The starting design was a nanobody directed at an SMI1/KNR4 family protein from Roseibium, possibly a single domain of it. Structures and binding outcomes alike were computed from models, and none was measured.

Target sequence: MVSIKRWSKEASASKIEEFQQKIGAELPADYVDFLATYNGASFPLDAGFEDEVNEASWPVMMLYHISNTEADLTDDKYTGRFMGWNVLNNTEEMRGQFHLPNGYLCIGRAHEHALIILEISSGALYYFVEQEIENVEDFKEKMVLMANSFSKYWGGLVDEYPIY

Starting nanobody: QVQLVESGGGLVQAGGSLRLSCAASGSTYDVDIMGWYRQAPGKQRELVATIIIDGFTEYADSVKGRFTISRDNAKNTVYLQMNSLKPEDTAVYYCRHTVITNKKYYSYWGQGTQVTVSS

Folding the sequences together gives this model.
């Protein structure tokens, strides 16, 4: 199990339903389990997803929360920064800045300007490095598939990813 | 195998400045990030600053306002201007080159350059 720093109160069933209504879609069940258990997590500097089959590794820094009040956050030294590190705000920023399509969420980030993207319909996770993006087609070409489900991604997180 | 060569380290008194540089050999990549990490004795390596080829930058909180990262894309060289140096900046500084190509993430490290800030 990867080392996890928690900094947010788990999301209640009603908070998750409210979020799903806001985005107009039902979330993958395994991602819902993450929200209901952690609702935000930070990882060690060298943490990442290891895909041994493809001999690939993908860094991670944190996964975002869906909280909308400071009362849901549990680490006072990070409260102001953590309110900005939520799924909805970061998804909306990516839609404006990088043409993130509907049906995708920005659910986390890695060091070195990278973002972690969930495709709602499939549950697939992608790695995206911030860069100039001209349109939706360009954005989709620049995403790189990491895992076909949140469960596969989550189960493959390690404290020190290998460099292939 | 990409080779990264750091230069510009050395000994400096607190309040002083140093400029590190790192040249990479390489070709065109889908994603191209250069940066600096540091490791003090007995501590974990930490990010100092990164820059993407199109100019996005990231800094550790501990160096914001004092350090500036820049790159010369024609020379494939990254620079770290370190001002107002403090003894806690003493570390080996490593250049890192991160690329994505053929749908895979690769990263390469330099051999390191010592920066020592005397009180």
């Amino acid at each position: 199990m990867v080392s996890i720093k928690r900094w947010s109160k788990e999301a209640s069933a009603s908070k998750i339903e409210e979020f799903q209504q806001k985005i107009g879609a039902e979330l993958p069940a395994d991602y819902v389990d993450f929200l209901a258990t952690y609702n935000g997590a930070s990882f060690p500097l060298d943490a990442g997803f290891e895909d041994e089959v493809n001999e690939a590794s993908w860094p991670v820094m944190m996964l975002y929360h869906i909280s909308n009040t400071e009362a849901d956050l549990t680490d006072d030294k990070y409260t102001g920064r953590f309110m900005g590190w939520n799924v909805l705000n970061n998804t909306e920023e990516m839609r404006g800045q990088f043409h993130l399509p509907n049906g995708y969420l920005c659910i986390g980030r890695a060091h070195e300007h990278a973002l972690i993207i969930l495709e709602i319909s499939s549950g697939a996770l992608y790695y995206f490095v911030e860069q100039e993006i001209e349109n939706v087609e360009d954005f989709k070409e620049k995403m790189v598939l990491m895992a076909n489900s949140f469960s596969k991604y989550w189960g493959g997180l390690v404290d020190e990813y290998p460099i292939y | 195998q990409v080779q990264l060569v750091e230069s510009g380290g050395g000994l400096v008194q607190a309040g002083g400045s140093l400029r590190l540089s790192c040249a990479a050999s390489g070709s065109t990549y889908d994603v191209d990030i250069m940066g600096w990490y540091r490791q003090a004795p007995g501590k974990q390596r930490e990010l100092v600053a990164t820059i993407i080829i199109d100019g996005f930058t990231e800094y550790a909180d501990s160096v914001k306002g004092r350090f500036t990262i820049s790159r010369d894309n024609a020379k494939n060289t990254v620079y770290l201007q370190m001002n107002s140096l403090k003894p806690e900046d003493t570390a080996v500084y490593y250049c890192r080159h991160t690329v994505i190509t053929n749908k895979k993430y690769y990263s390469y490290w330099g051999q390191g350059t010592q920066v020592t800030v005397s009180s």

Numbering runs sequentially along each chain rather than by an antibody convention. The binder surrounded a target loop carrying E112 and H113. Binder R96 formed a salt bridge with E112, binder Y37 and T98 hydrogen-bonded to it, and CDR2 lay against H113. CDR3 covered the target's strand residues W58, P59, Y127 and V144, while framework D61 paired with target R81.

## Trial 1: F56Y/Y105L

Binder F56, in CDR2, rested on target E130, and binder Y105, in CDR3, lay over target W58, P59 and Y127. F56Y/Y105L rendered the binder more potent in the prediction and became the running best. L105 kept the same partners, whereas Y56 only grazed target H113 and E130. Leucine apparently sufficed for the hydrophobic patch, but the contacts did not explain the gain, and neither mutation was isolated.

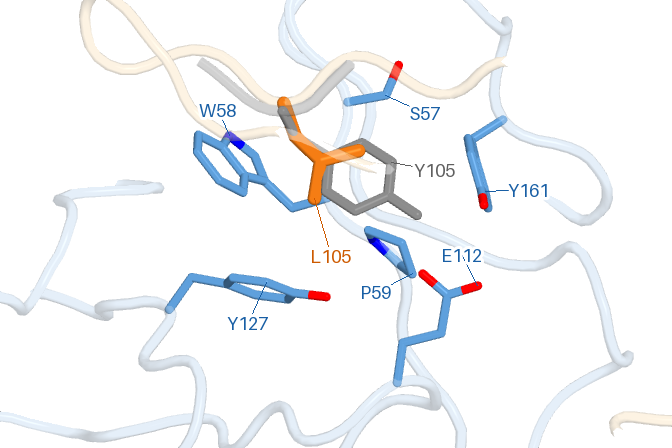
Y105L near target W58, P59 and Y127, with the old side chain gray, the new one orange and target residues blue. Each close-up shows one of several predicted models, with close polar atoms joined by dashes; only those that persist from model to model count as bonds in the text.

## Trial 2: I33Y/I52T

Binder I33, in CDR1, contacted target E112 and V129, while I52, in CDR2, leaned on target H113. The computed call on I33Y/I52T was far worse than the running best. The variant could not be placed reliably on the target, so no contacts were available to explain the loss.

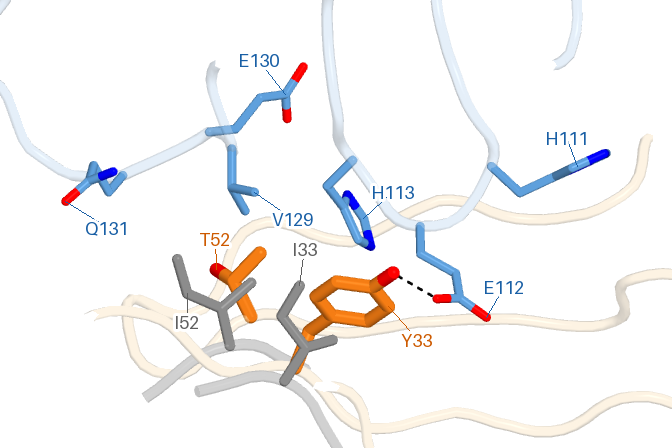
I33Y/I52T beside target E112, H113 and V129.

## Trial 3: I100M/L105S

Both positions lay in CDR3, with I100 against target Y127 and L105 against target W58, P59 and Y127. With I100M/L105S, predicted binding went down sharply. No dependable binding mode emerged. Small, polar serine may have left the aromatic patch uncovered, although the methionine could also have contributed.

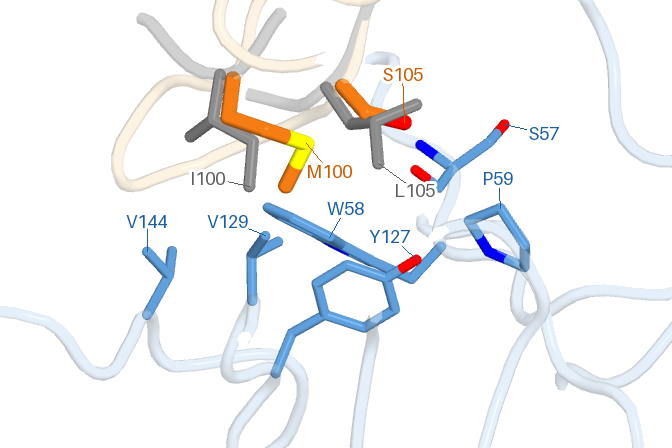
I100M/L105S near target W58, P59 and Y127, with the variant laid onto the earlier design's pose.

## Trial 4: I33R/Y56H/I100Q

Binder I33 met target E112 and V129, Y56 brushed target H113 and E130, and I100 met target Y127. Compared with the running best, I33R/Y56H/I100Q produced much looser modelled binding. The complex was too uncertain to interpret. Exchanging both isoleucines for charged or polar side chains plausibly cost nonpolar packing.

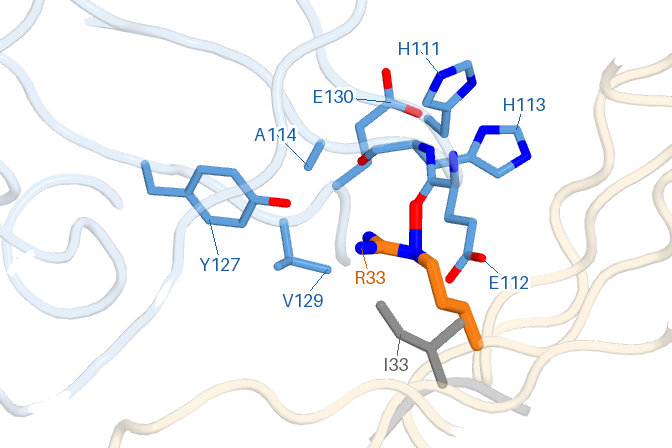
I33R beside target E112, H113 and V129.

## Trial 5: I33Y/I52T/E58K

This trial combined the pair from trial 2 with a charge reversal at CDR2 residue E58, which lay against target H113 and hydrogen-bonded to its backbone. I33Y/I52T/E58K was a predicted winner for binding and became the running best.

Y33 spanned target E112, H113 and V129, T52 stayed on H113, and K58 lay along E112 and hydrogen-bonded to its backbone. Binder T50 gained packing against target H113, as did binder D54 against target Q131 and E132, although binder T98 lost its hydrogen bond to E112.

Only E58K separated this variant from trial 2, so it accounted for the rescue in this background. A positive side chain probably suited the acidic surroundings of target E112 and E130, despite the nearby like charge of target R109.

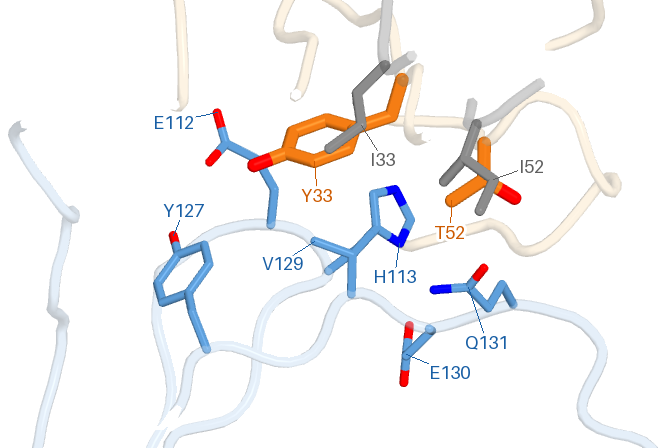
I33Y/I52T near target E112, H113, V129 and E130.

## Trial 6: L105S/Y106T

In CDR3, L105 covered target W58, P59 and Y127, and Y106 skimmed target Y164. For predicted binding, L105S/Y106T was very harmful. The model found no convincing placement. Serine at 105 had now accompanied a large loss twice, suggesting a need for hydrophobic bulk, though it was never tested alone.

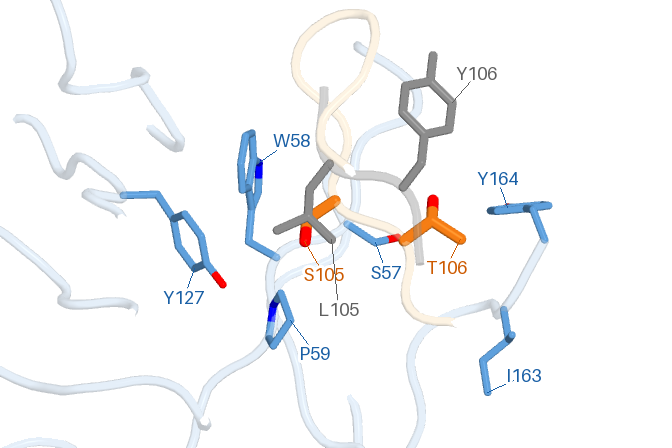
L105S/Y106T near target W58, P59, Y127 and Y164.

## Trial 7: Y33H/K58V

Binder Y33 bridged target E112, H113 and V129, and binder K58 held the backbone of E112. Y33H/K58V rendered the binder far less potent in the prediction. Its position on the target was unresolved. Valine removed the charge introduced in trial 5 and histidine offered a smaller, more polar ring, either of which could have mattered.

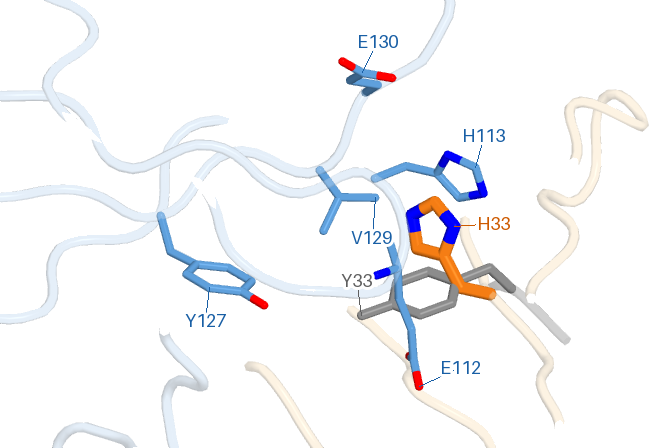
Y33H beside target E112, H113 and V129.

## Trial 8: I51D/L105Y/Y106M

Binder I51, in CDR2, made only glancing contact with target H113, as did Y106 with target Y164, while L105 sat on the patch around target W58. The computed call on I51D/L105Y/Y106M was far worse. No trustworthy complex resulted. Tyrosine at 105 had fitted the starting design, so suspicion fell more on the other mutations. This isoleucine usually faces the nanobody core, where aspartate could disturb the fold.

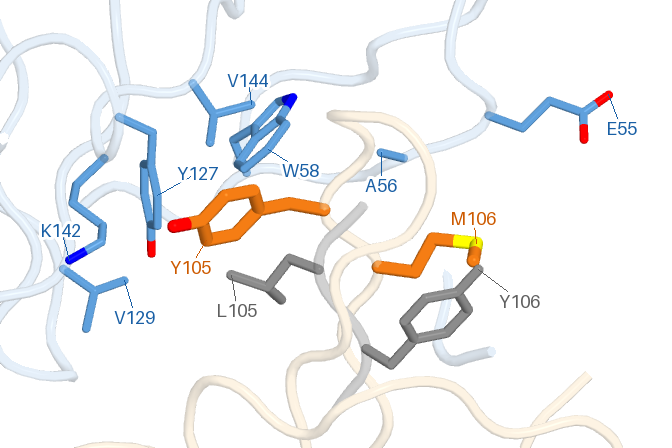
L105Y/Y106M near target W58, Y127 and V144.

## Trial 9: I51F/T52S

These CDR2 neighbors both met target H113, I51 marginally and T52 more closely. With I51F/T52S, expected binding fell steeply. The modelled arrangement was unreliable. Phenylalanine may have crowded the base of CDR2, or serine may have lacked a methyl group useful against H113.

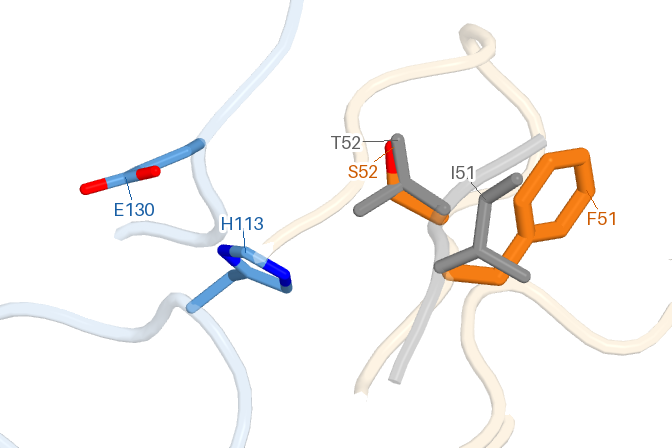
I51F/T52S near target H113 and E130.

## Trial 10: I53S/Y56F

In CDR2, I53 had no persistent target contact, while Y56 by now lay against target F98, E130 and Q131. Relative to the running best, I53S/Y56F produced tighter predicted binding, and both mutations were carried forward. F56 kept the same partners and S53 remained free of steady contact, so the contacts did not explain the gain. The tyrosine hydroxyl appeared dispensable, and serine may have suited a solvent-facing position.

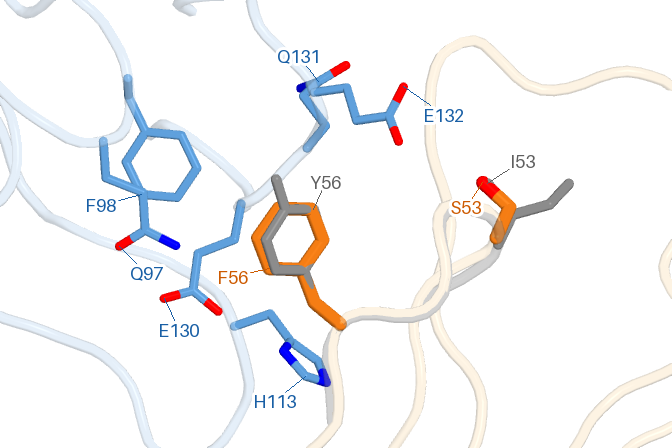
I53S/Y56F near target F98, E130 and Q131.

## Trial 11: R96F/S107W

In CDR3, R96 formed a salt bridge with target E112 and a hydrogen bond with target Y161, while S107 grazed target Y161 and I163. R96F/S107W was a predicted loser for binding, by a wide margin.

F96 merely rested on E112. W107 spread over target P59, E112, Y161 and I163, and its backbone hydrogen-bonded to that of target Y164. Binder Y33 gained a hydrogen bond to E112, binder K58 a salt bridge with target E130, and binder I100 packing on target Y127. These additions probably could not offset leaving E112 enclosed without its positive partner.

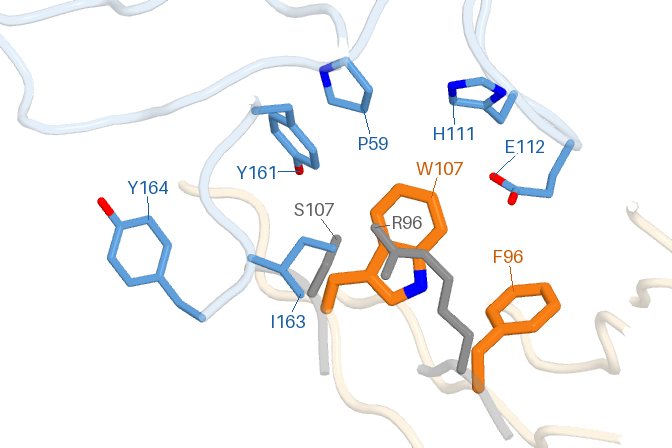
R96F/S107W near target P59, E112, Y161 and I163.

## Trial 12: F56L/R96S

Binder F56 contacted target F98, E130 and Q131, and binder R96 engaged target E112 and Y161. For modelled binding, F56L/R96S was strongly harmful.

L56 retained only E130, S96 made no lasting contact, and binder T50 lost its packing on target H113. Binder K58 paired with target E130, and binder I100 and Y108 reached target V129 and Y164, respectively. As in trial 11, losing the arginine was a likely cause, here perhaps compounded by losing the aromatic ring.

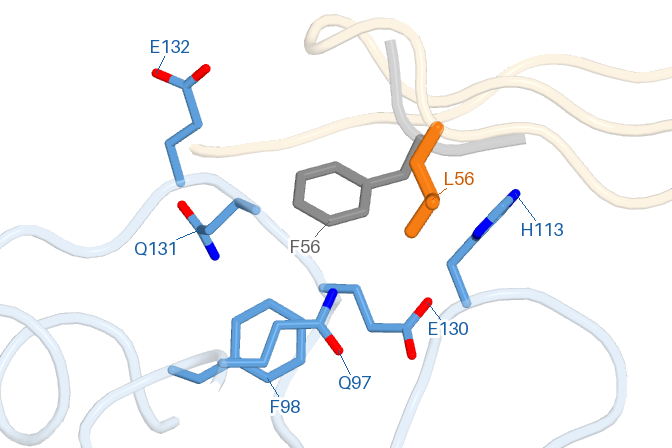
F56L near target F98, E130 and Q131.

## Trial 13: Y33A/F56S

The ring of binder Y33 covered target E112, H113 and V129, and that of binder F56 covered target F98, E130 and Q131. Y33A/F56S rendered the binder much less potent by prediction. No credible pose was obtained. Such short side chains presumably could not fill the space left by the rings.

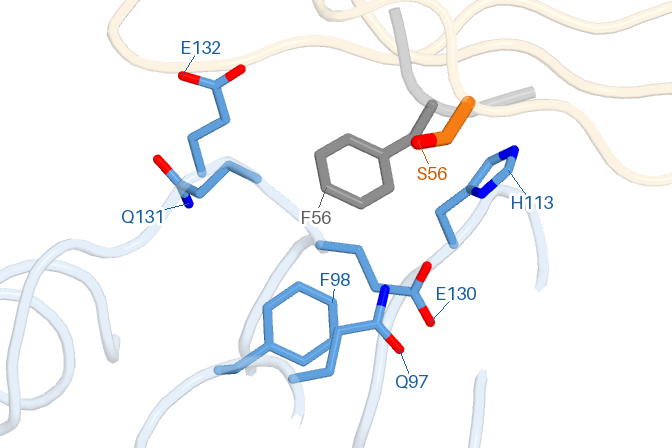
F56S near target F98, E130 and Q131.

## Trial 14: V31T/I100V

Binder V31, in CDR1, sat against target V129, and binder I100 lightly touched target W58, Y127, V129 and V144. The computed call on V31T/I100V was worse. T31 kept V129 and added target Q131, but V100 skimmed only V129 and V144, and binder L105 lost its packing on target P59. Shortening position 100 may have loosened CDR3, or the threonine hydroxyl may have been a poor match for V129.

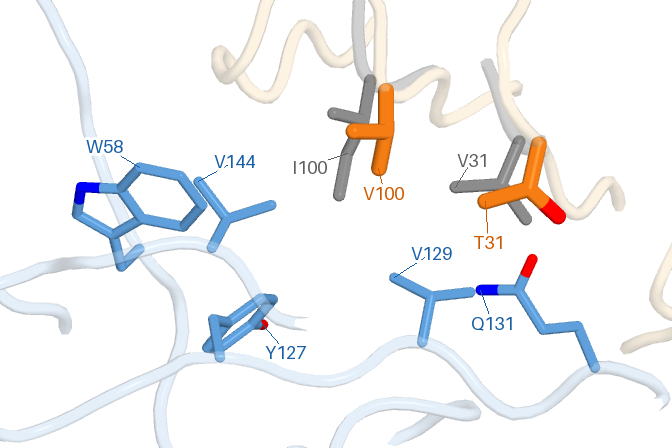
V31T/I100V near target W58, Y127, V129, Q131 and V144.

## Trial 15: D54R/K58E

In CDR2, D54 lay against target Q131 and E132, hydrogen-bonding to the E132 backbone despite their shared charge. K58 held the backbone of target E112, close to target R109. With D54R/K58E, predicted binding went down sharply. The variant had no well-defined placement, even though each mutation removed a like-charge pairing. Glutamate at 58 again accompanied a large loss alongside Y33 and T52, as in trial 2, and arginine may also have broken the backbone bond at 54.

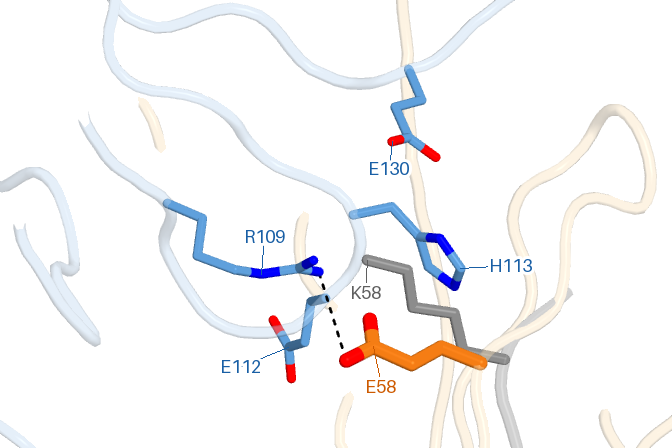
K58E near target R109, E112, H113 and E130.

## The final design and the target's preferences

The overall best came from trial 10 and carried I33Y/I52T/I53S/E58K/Y105L, with position 56 back at phenylalanine. Its interface was modelled with confidence, and it was predicted to bind far better than the starting design.

Final nanobody: QVQLVESGGGLVQAGGSLRLSCAASGSTYDVDYMGWYRQAPGKQRELVATITSDGFTKYADSVKGRFTISRDNAKNTVYLQMNSLKPEDTAVYYCRHTVITNKKLYSYWGQGTQVTVSS

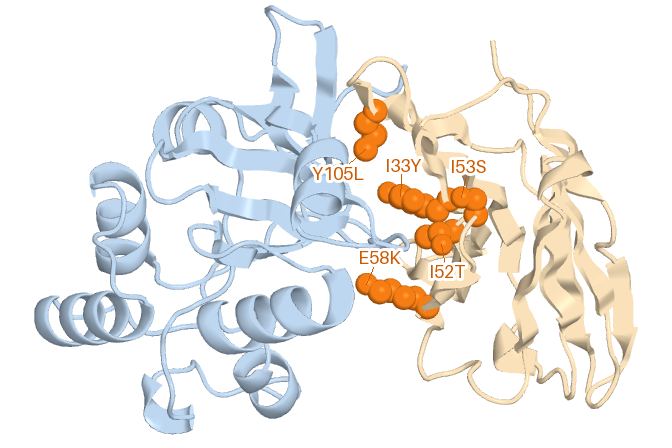
The whole final complex, with the target pale blue, the binder pale orange and side chains that differ from the start as orange spheres.

The predictions favored a binder built around target E112 and H113, with R96 supplying a salt bridge, Y37 and T50 hydrogen bonds, and Y33 and T52 packing. With that last pair present, lysine at 58 was clearly preferred to glutamate. Around this center, they favored an aromatic ring at 56 against target F98, E130 and Q131, leucine or a similarly hydrophobic residue at 105 over target W58, P59 and Y127, and nonpolar V31 and I100 near target V129. Framework R45 and D61 added salt bridges with target D46 and R81 but were never varied.

The models disfavored variants that removed R96, shrank the rings at 33 and 56, placed serine at 105, altered I51 or reversed the charges at 54 and 58 together. Because mutations came in groups, most single-position preferences remained inferences.